Nanobody edits against an HPr domain-containing protein: questions and predictions

The target is an HPr domain-containing protein from Pseudomonadota, shown here in a stretch that may be one domain of it. HPr proteins are best known as small phosphate carriers in bacterial sugar uptake.

Target sequence: MYGRSAPICFHHRGAGLPFSVTGTDGPGGPSRPLPRIHSGASVKLEREIEVINRLGLHARACASLVKAAVQFSSTIALKHDGQSCDAKSIMGLMMLAATQGTRLTLVVEGEDSQQAVSRIVELFSDRFGEEE

The site combines greasy and charged surface. Helix residues I90, M91 and M94 form a nonpolar patch, with A59 nearby, while R60 and K67 add positive charge. S89 sits in a loop beside them.

The binder is a nanobody, which reaches its target mainly through three loops, CDR1 to CDR3. Numbering runs sequentially along each chain.

Starting binder: QVQLVESGGGLVQPGGSLRLSCAASGFSDNVLLEGWFRQDPGKEREFVAALDVSTGQTAYADSVKGRFTISRDNAKNTLYLQMNNPKPEDTAVYYCARLEDNDYYDYYDDWDYWGQGTQVTVSS

The predicted pose of the binder on its target:
């Protein structure tokens, strides 16, 4: 099915493209859509992240995380100590009760999983926009 | 500007019931969460219950699960806390709170709006 090595953050036809353009000449040249094979079925990625903002996953931070997460079609989960929650559920995130210093496992699966991981990691790294 | 006003507090016997209301004034259609907190004098404010306004999903502190129920009347813009089988340790000032979806980062620790509180006293 769906497995593909997860070229984690690549943009160019990189790891997933099964073939080059084979179009030839003439008016329909290499610009033809042949190369647009979506080989990127659902990809599952896991990444360890740390809560570094002082207030942790308090209500405001959870709201920011949900706002980012719902932009993606992938499923996005956060896990801690055997507890898992949907990152698109503000209630789930709040009940996770992650404080500063907590390490979470980010699990993302879907066609846009690479973009989703990048955005979520960035949000945590930026302390959800909080000064501390 | 949103203002939240709690009502319905008072004296209740253990094992009885009481319903708190939180009426919101001012219109907003971007409400994310509403919730109830409580505080005894000299203590930290404590989470009681919350409700996701768009999905209806609820969450409760362990100390109140099975006894308290949060609900919302969207037409009246009013949040409720039904307190069944209250215990003396539920005595506190109860505050409602609201979190809205807005486009800028607010550097506050907590929720956007808070009520002034209503006292609940459970006699022993």
């Amino acid at each position: 099915m769906y497995g593909r090595s997860a070229p984690i953050c690549f943009h160019h036809r990189g790891a997933g493209l099964p073939f080059s353009v084979t179009g030839t000449d003439g008016p329909g040249g290499p610009s033809r859509p042949l190369p647009r094979i979506h080989s990127g079925a659902s990809v599952k990625l896991e990444r360890e992240i740390e809560v570094i903002n002082r207030l942790g996953l308090h209500a405001r931070a959870c709201a920011s995380l949900v706002k980012a997460a719902v932009q993606f079609s992938s499923t996005i989960a956060l896990k801690h100590d055997g507890q898992s929650c949907d990152a698109k559920s503000i209630m789930g995130l709040m009940m996770l009760a992650a404080t500063q210093g907590t390490r979470l496992t980010l699990v993302v699966e879907g066609e846009d999983s690479q973009q989703a991981v990048s955005r979520i990691v960035e949000l945590f790294s930026d302390r959800f926009g909080e000064e501390e | 500007q949103v203002q939240l006003v709690e009502s319905g507090g008072g004296l209740v016997q253990p094992g009885g019931s009481l319903r708190l209301s939180c009426a919101a004034s001012g219109f907003s259609d971007n409400v994310l969460l509403e919730g109830w907190f409580r505080q005894d004098p000299g203590k930290e404010r404590e989470f009681v219950a919350a409700l996701d306004v768009s999905t209806g999903q609820t969450a409760y502190a362990d100390s109140v699960k099975g006894r308290f129920t949060i609900s919302r009347d969207n037409a009246k813009n009013t949040l409720y806390l039904q307190m069944n089988n209250p215990k003396p340790e539920d005595t506190a000032v109860y505050y409602c709170a609201r979190l809205e979806d807005n486009d800028y980062y607010d550097y506050y620790d907590d929720w956007d709006y808070w009520g002034q509180g209503t006292q609940v006293t459970v006699s022993s």

In the starting model, binder L33 (CDR1) and A50 (CDR2) cover the nonpolar patch, Q57 (CDR2) hydrogen-bonds to S89, and CDR3 supplies acids: D101 and D103 pair with K67, and D112 with R60. All structures are computer models, and every effect on binding is a prediction judged from those modelled interfaces, not a measurement. Each candidate below is compared with the running best, which at first is the starting binder.

What follows from L to F at position 33 (CDR1), D to K at position 52 (CDR2), and Y to F at position 108 and D to T at position 112 (both CDR3)?
Prediction: the modelled interface deteriorates sharply, and the edits are dropped. Before them, L33 covers I90, M91 and M94, D112 pairs with R60, and D52 and Y108 make only slight contact. Afterwards the model finds no reliable placement, so new contacts cannot be read. One likely factor is that T has no charge to offer R60.

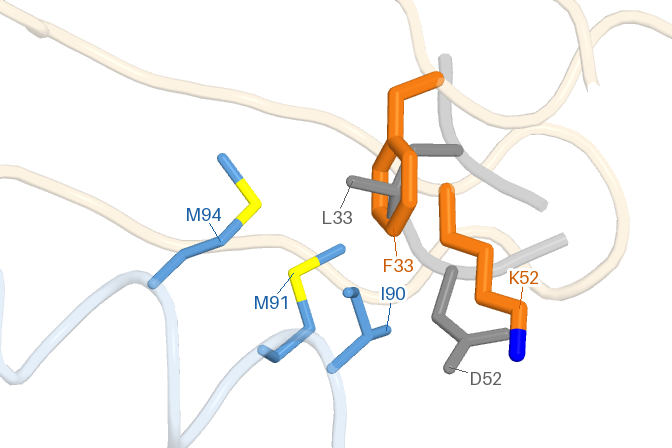
Close-up of L33F and D52K near target residues I90, M91 and M94, with old side chains gray, new ones orange and target residues blue. In every panel, a dashed line is a polar contact in that particular model; the text follows the consensus of the predictions, so the two can differ.

What if L becomes V at position 32 (CDR1), while CDR3 takes L to T at position 99, E to G at position 100 and D to N at position 112?
Prediction: a sharp deterioration again, so the running best is unchanged. L99 had rested on A59 and D112 had paired with R60; L32 only grazed A63, and E100 had no steady contact. No trustworthy pose replaces these. T is smaller and more polar than L, which may weaken the cover over A59.

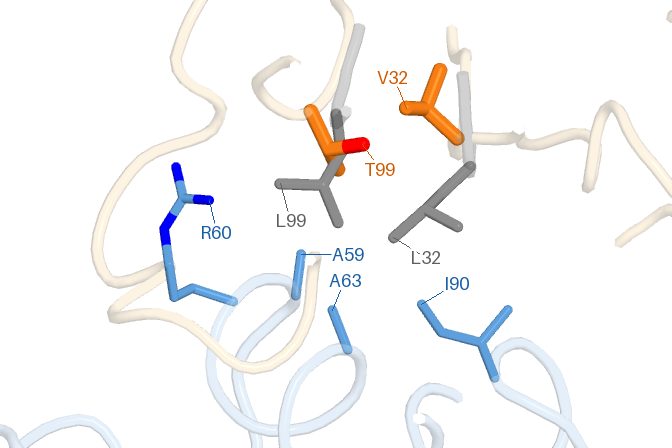
Close-up of L99T and L32V near target residues A59, R60, A63 and I90, laid onto the earlier pose.

Now A to L at position 50 (CDR2) with D to Q at position 109 (CDR3): what changes?
Prediction: the modelled interface improves, and both edits carry forward. A50 touched M91 alone; L50 reaches M91 and M94. Q109 comes lightly near H58 and R60, where D109 had no steady contact. The pose shifts, and the backbones of D110 and R60 gain a hydrogen bond. The larger nonpolar side chain plausibly suits the two methionines, though the edits were not tested apart.

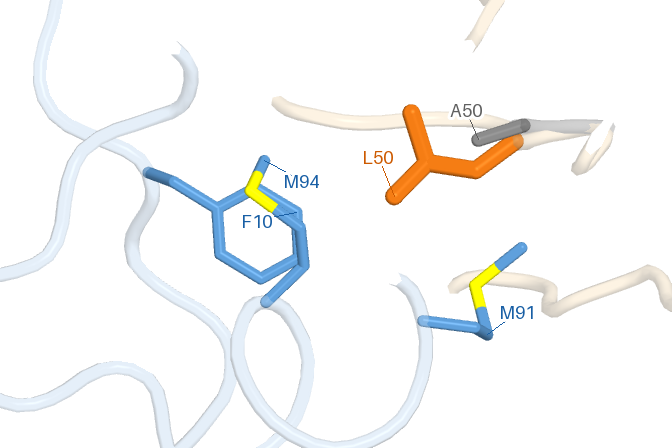
Close-up of A50L near target residues F10, M91 and M94, with the old binder laid onto the new pose.

Does the new running best tolerate L to D at position 50 and L to I at position 51 (both CDR2), plus Y to V at position 104 and Y to F at position 108 (both CDR3)?
Prediction: no, the modelled interface deteriorates sharply, and L50 stays. L50 had covered M91 and M94, L51 and Y108 made slight contacts, and Y104 none that was steady. The binder's placement is now unreliable. A charged D facing methionines is a probable problem.

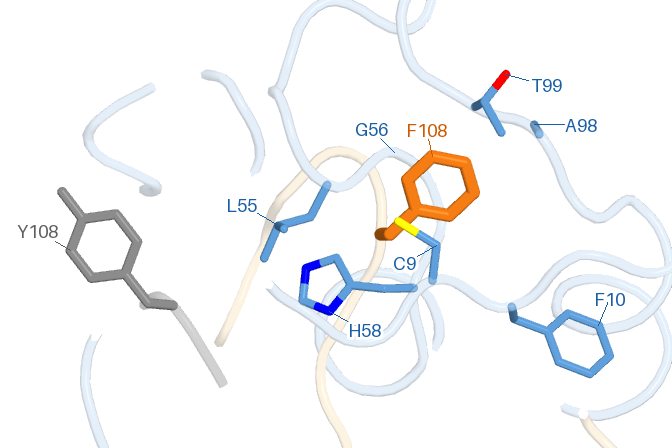
Close-up of Y108F near target residues C9, F10, L55, G56, H58, A98 and T99, laid onto the earlier pose.

What do two CDR3 edits do, L to G at position 99 and Q to D at position 109?
Prediction: much harm; the candidate falls far behind and is set aside. L99 had packed against A59 and R60, and Q109 had lightly touched H58 and R60. The model no longer places the binder with confidence. G has no side chain to replace L99's nonpolar contact, a likely part of the loss.

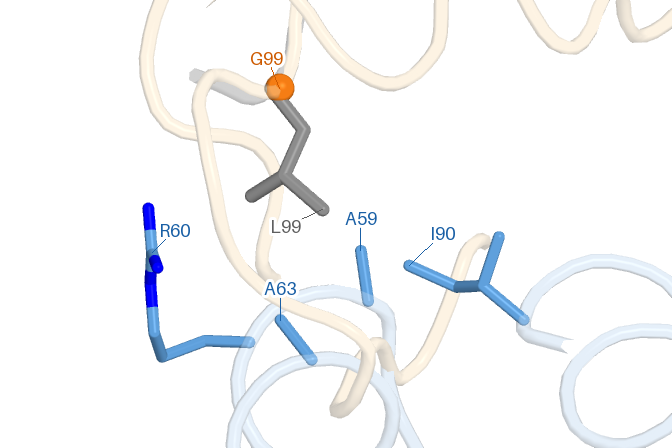
Close-up of L99G near target residues A59, R60, A63 and I90, laid onto the earlier pose.

How does the running best take L to K at position 33 (CDR1), T to S at position 58 (CDR2), and Q to A at position 109 and D to L at position 110 (both CDR3)?
Prediction: badly, with a large deterioration, and none is kept. L33 had covered I90 and M94; D110 had rested on H58 and shared a backbone hydrogen bond with R60. T58 and Q109 contributed only light touches. No dependable pose remains. K probably brings an unwelcome charge to the nonpolar patch.

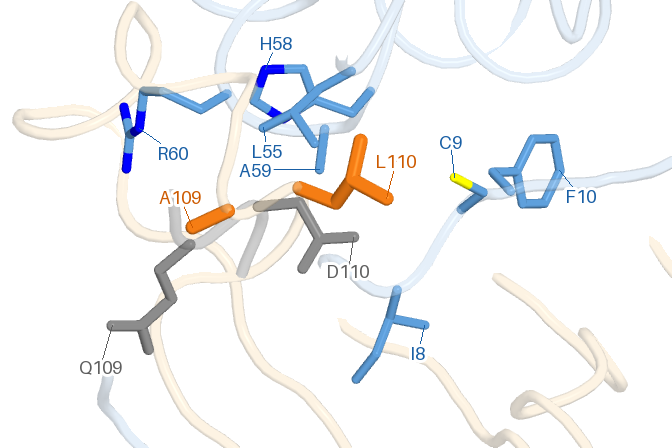
Close-up of D110L and Q109A near target residues I8, C9, F10, L55, H58, A59 and R60, laid onto the earlier pose.

Consider four CDR3 edits: L to F at position 99, D to T at position 106, Y to W at position 108 and D to Y at position 112. Do larger rings help?
Prediction: not in this combination; the modelled interface deteriorates sharply and the running best stands. L99 had covered A59 and R60, D112 had paired with R60, Y108 had grazed L55 and E132, and D106 had no steady contact. The new pose is too uncertain to interpret. Y at position 112 cannot supply D's negative charge, which may matter beside R60.

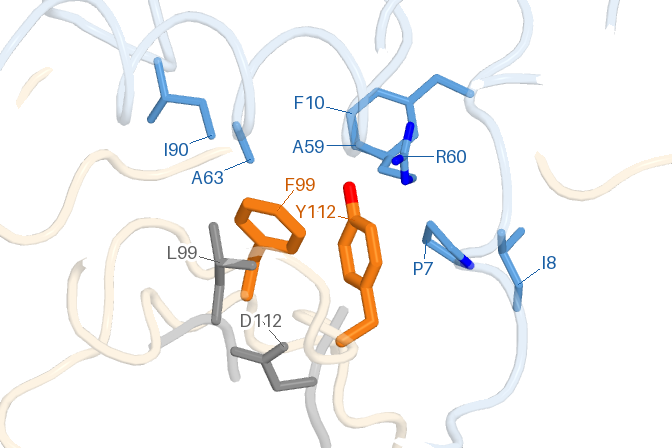
Close-up of L99F and D112Y near target residues P7, I8, F10, A59, R60, A63 and I90.

What about two CDR2 edits, L to F at position 51 and T to A at position 58?
Prediction: the modelled interface holds about level, so the edits are not adopted. Both residues lightly touch M91 before and after. As the pose shifts, D52 gains contact with M91 and L99 with A63 and I90, while Q57 leaves M91. Light contacts at both positions may explain why the changes matter little.

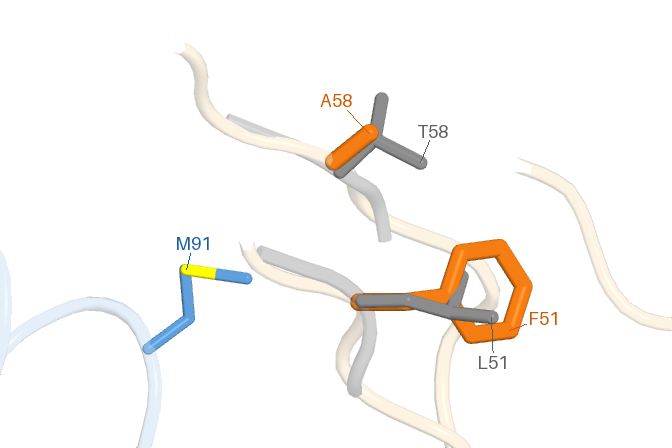
Close-up of T58A and L51F near target residue M91.

Next come L to V at position 50 and L to R at position 51 (both CDR2), with Y to D at position 105 and Q to A at position 109 (both CDR3). Which way does this go?
Prediction: the modelled interface deteriorates plainly, and the edits are discarded. V50 keeps M91 but loses M94, R51 loses its light touch on M91, and D105 gives up Y105's packing on R60. A109 gains a hydrogen bond to R60 through its own backbone, and D110 now reaches R60's backbone with its side chain instead of its backbone. V's shorter side chain may explain the lost reach to M94.

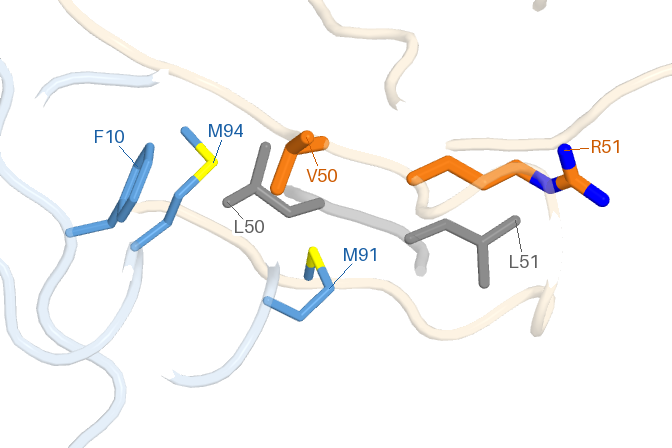
Close-up of L50V and L51R near target residues F10, M91 and M94.

Can the running best absorb D to Y at position 52 (CDR2), along with L to I at position 99, D to E at position 103 and D to S at position 110 (all CDR3)?
Prediction: it cannot; the deterioration is large and nothing is carried forward. Y52 packs against V66 and I90, I99 keeps A59 and R60, and S110 keeps H58 and a backbone hydrogen bond to R60. But E103 loses K67, L50 and Q57 lose M91, and L33 trades M94 for A59 and A63. The lost nonpolar contact with the methionines is a plausible cost.

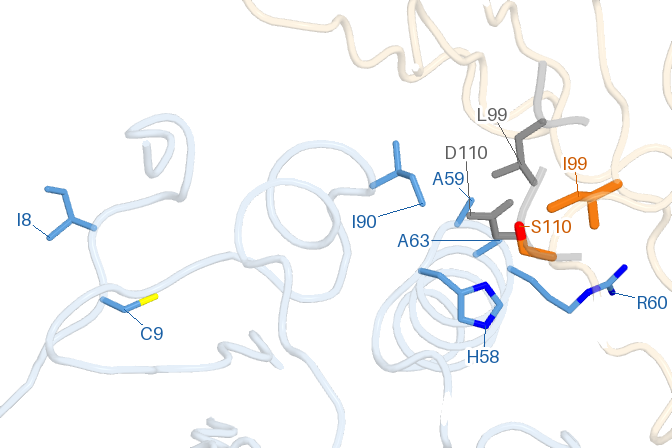
Close-up of D110S and L99I near target residues I8, C9, H58, A59, R60, A63 and I90.

What comes of L to I at position 32 (CDR1), Q to E at position 57 (CDR2), and D to P at position 103 and Y to S at position 105 (both CDR3)?
Prediction: the modelled interface improves, and all four edits join the running best. I32 still covers I90, and E57 still covers M91. P103 gives up the salt bridge to K67 for a light touch, and S105 loses R60. Q109 gains a backbone hydrogen bond to H58. These contacts do not clearly explain the gain.

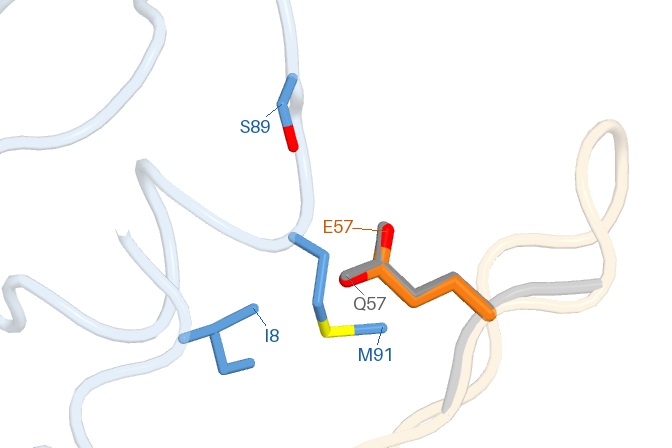
Close-up of Q57E near target residues I8, S89 and M91, with the old binder laid onto the new pose.

Would L to M at position 33 (CDR1) and D to W at position 110 (CDR3) add to that?
Prediction: the modelled interface deteriorates sharply, and both edits are rejected. M33 keeps I90 and M94 and adds M91. W110 still rests on H58 but loses D110's hydrogen bonds to the backbones of A59 and R60. Y107 gains R60 and E130, while Q109 loses its bond to H58. Bulky, uncharged W is probably a poor stand-in for a small acid here.

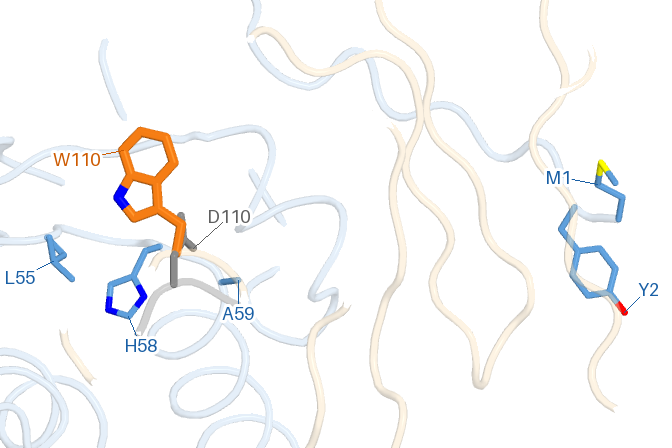
Close-up of D110W near target residues M1, Y2, L55, H58 and A59.

What if CDR2 takes L to G at position 51 and D to N at position 52, while CDR3 takes L to I at position 99 and Y to W at position 108?
Prediction: another steep deterioration, leaving the running best in place. I99 holds A59 and R60, but W108 swaps E130 for light touches on R54 and L55. G51 and N52 drift toward Y2, N52 also nearing V66. Binder E34 and T58 gain Y2, while E57 leaves M91 and the binder's own A59 leaves M95. W's greater bulk may not fit where Y108 sat.

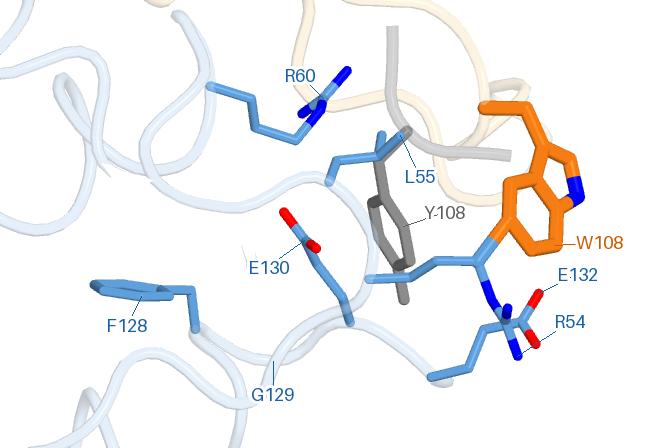
Close-up of Y108W near target residues R54, L55, R60, F128, G129, E130 and E132.

Four CDR3 edits follow: N to G at position 102, Y to F at position 108, D to T at position 110 and D to G at position 112. What is their effect?
Prediction: the modelled interface suffers a large deterioration, and the edits go no further. G102 loses a light touch on R60, F108 loses E130, and G112 loses the salt bridge to R60. T110 stays on H58, but its backbone now bonds to A59's rather than R60's. E100 also loses a backbone hydrogen bond to R60. G112's missing charge is one likely contributor.

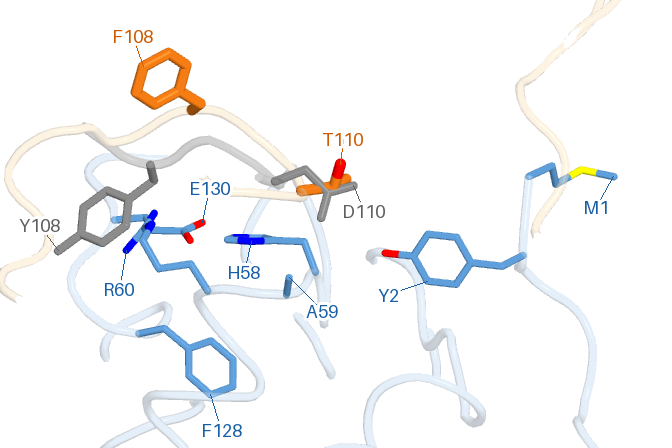
Close-up of D110T and Y108F near target residues M1, Y2, H58, A59, R60, F128 and E130.

Finally, how do L to I at position 51 (CDR2), and L to M at position 99, N to S at position 102 and W to Y at position 111 (all CDR3), fare?
Prediction: the modelled interface improves, and all four edits are kept. I51 still grazes M91, and M99 still covers A59 and R60. S102 loses its light touch on R60, and Y111 has weaker contact than W111 had with A59 and M94. I32 gains A63, E57 a hydrogen bond to S89, and Y107 contact with E130; L33 loses M94, while F47 and the binder's A59 lose M95. M is nonpolar like L, which may be why position 99 keeps its contacts, but the source of the gain is not isolated.

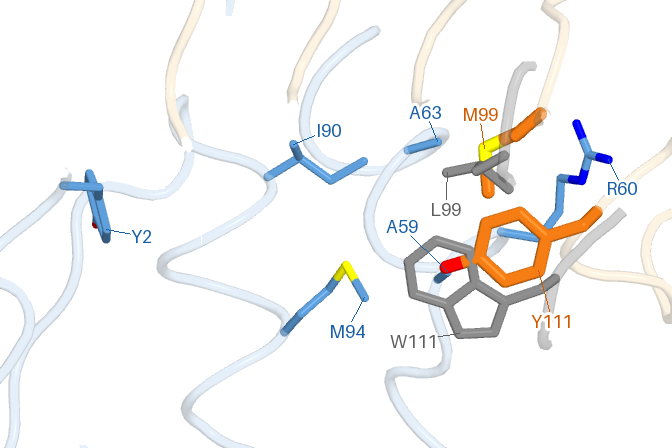
Close-up of L99M and W111Y near target residues Y2, A59, R60, A63, I90 and M94.

This last candidate is the overall best, with a large predicted improvement over the starting binder.

Final binder: QVQLVESGGGLVQPGGSLRLSCAASGFSDNVILEGWFRQDPGKEREFVALIDVSTGETAYADSVKGRFTISRDNAKNTLYLQMNNPKPEDTAVYYCARMEDSPYSDYYQDYDYWGQGTQVTVSS

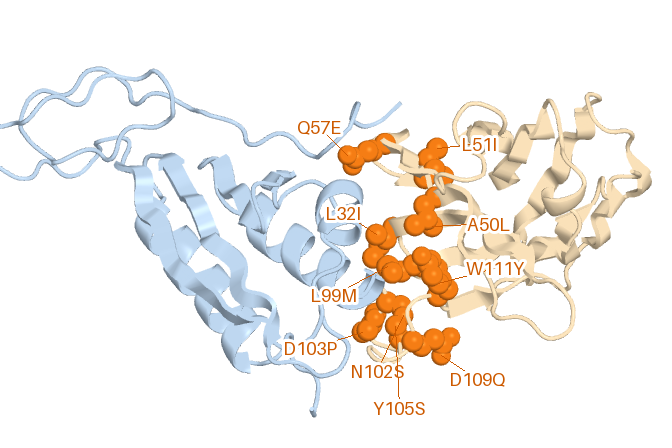
The whole final complex, with the target pale blue, the binder pale orange, and the side chains that differ from the start shown as orange spheres.

What does this target want from a binder? The predictions favor nonpolar side chains facing the helix patch: L at position 33 over I90, L at position 50 over M91, and M at position 99 over A59 and R60. At position 50, A, V and D all belong to weaker designs. E at position 57 suits S89 and M91.

They also favor acids near the positive charges. D101 pairs with K67 and D112 with R60, while D110 bonds to H58 and the backbones of A59 and R60. Every candidate replacing D110 or D112 fares much worse, though always alongside other edits. The D103 salt bridge, by contrast, appears dispensable, since P is accepted there. Y107 and Y108 reach the loop from G129 to E132, and candidates with F or W at position 108 all do much worse, again in company.

The predictions advise against charge at positions 33 and 50, and against G or T at position 99. Position 51 looks more forgiving of nonpolar side chains: F is about neutral, and I appears in both a failed and an improved combination. Because no edit was tried alone, these remain leanings, not rules.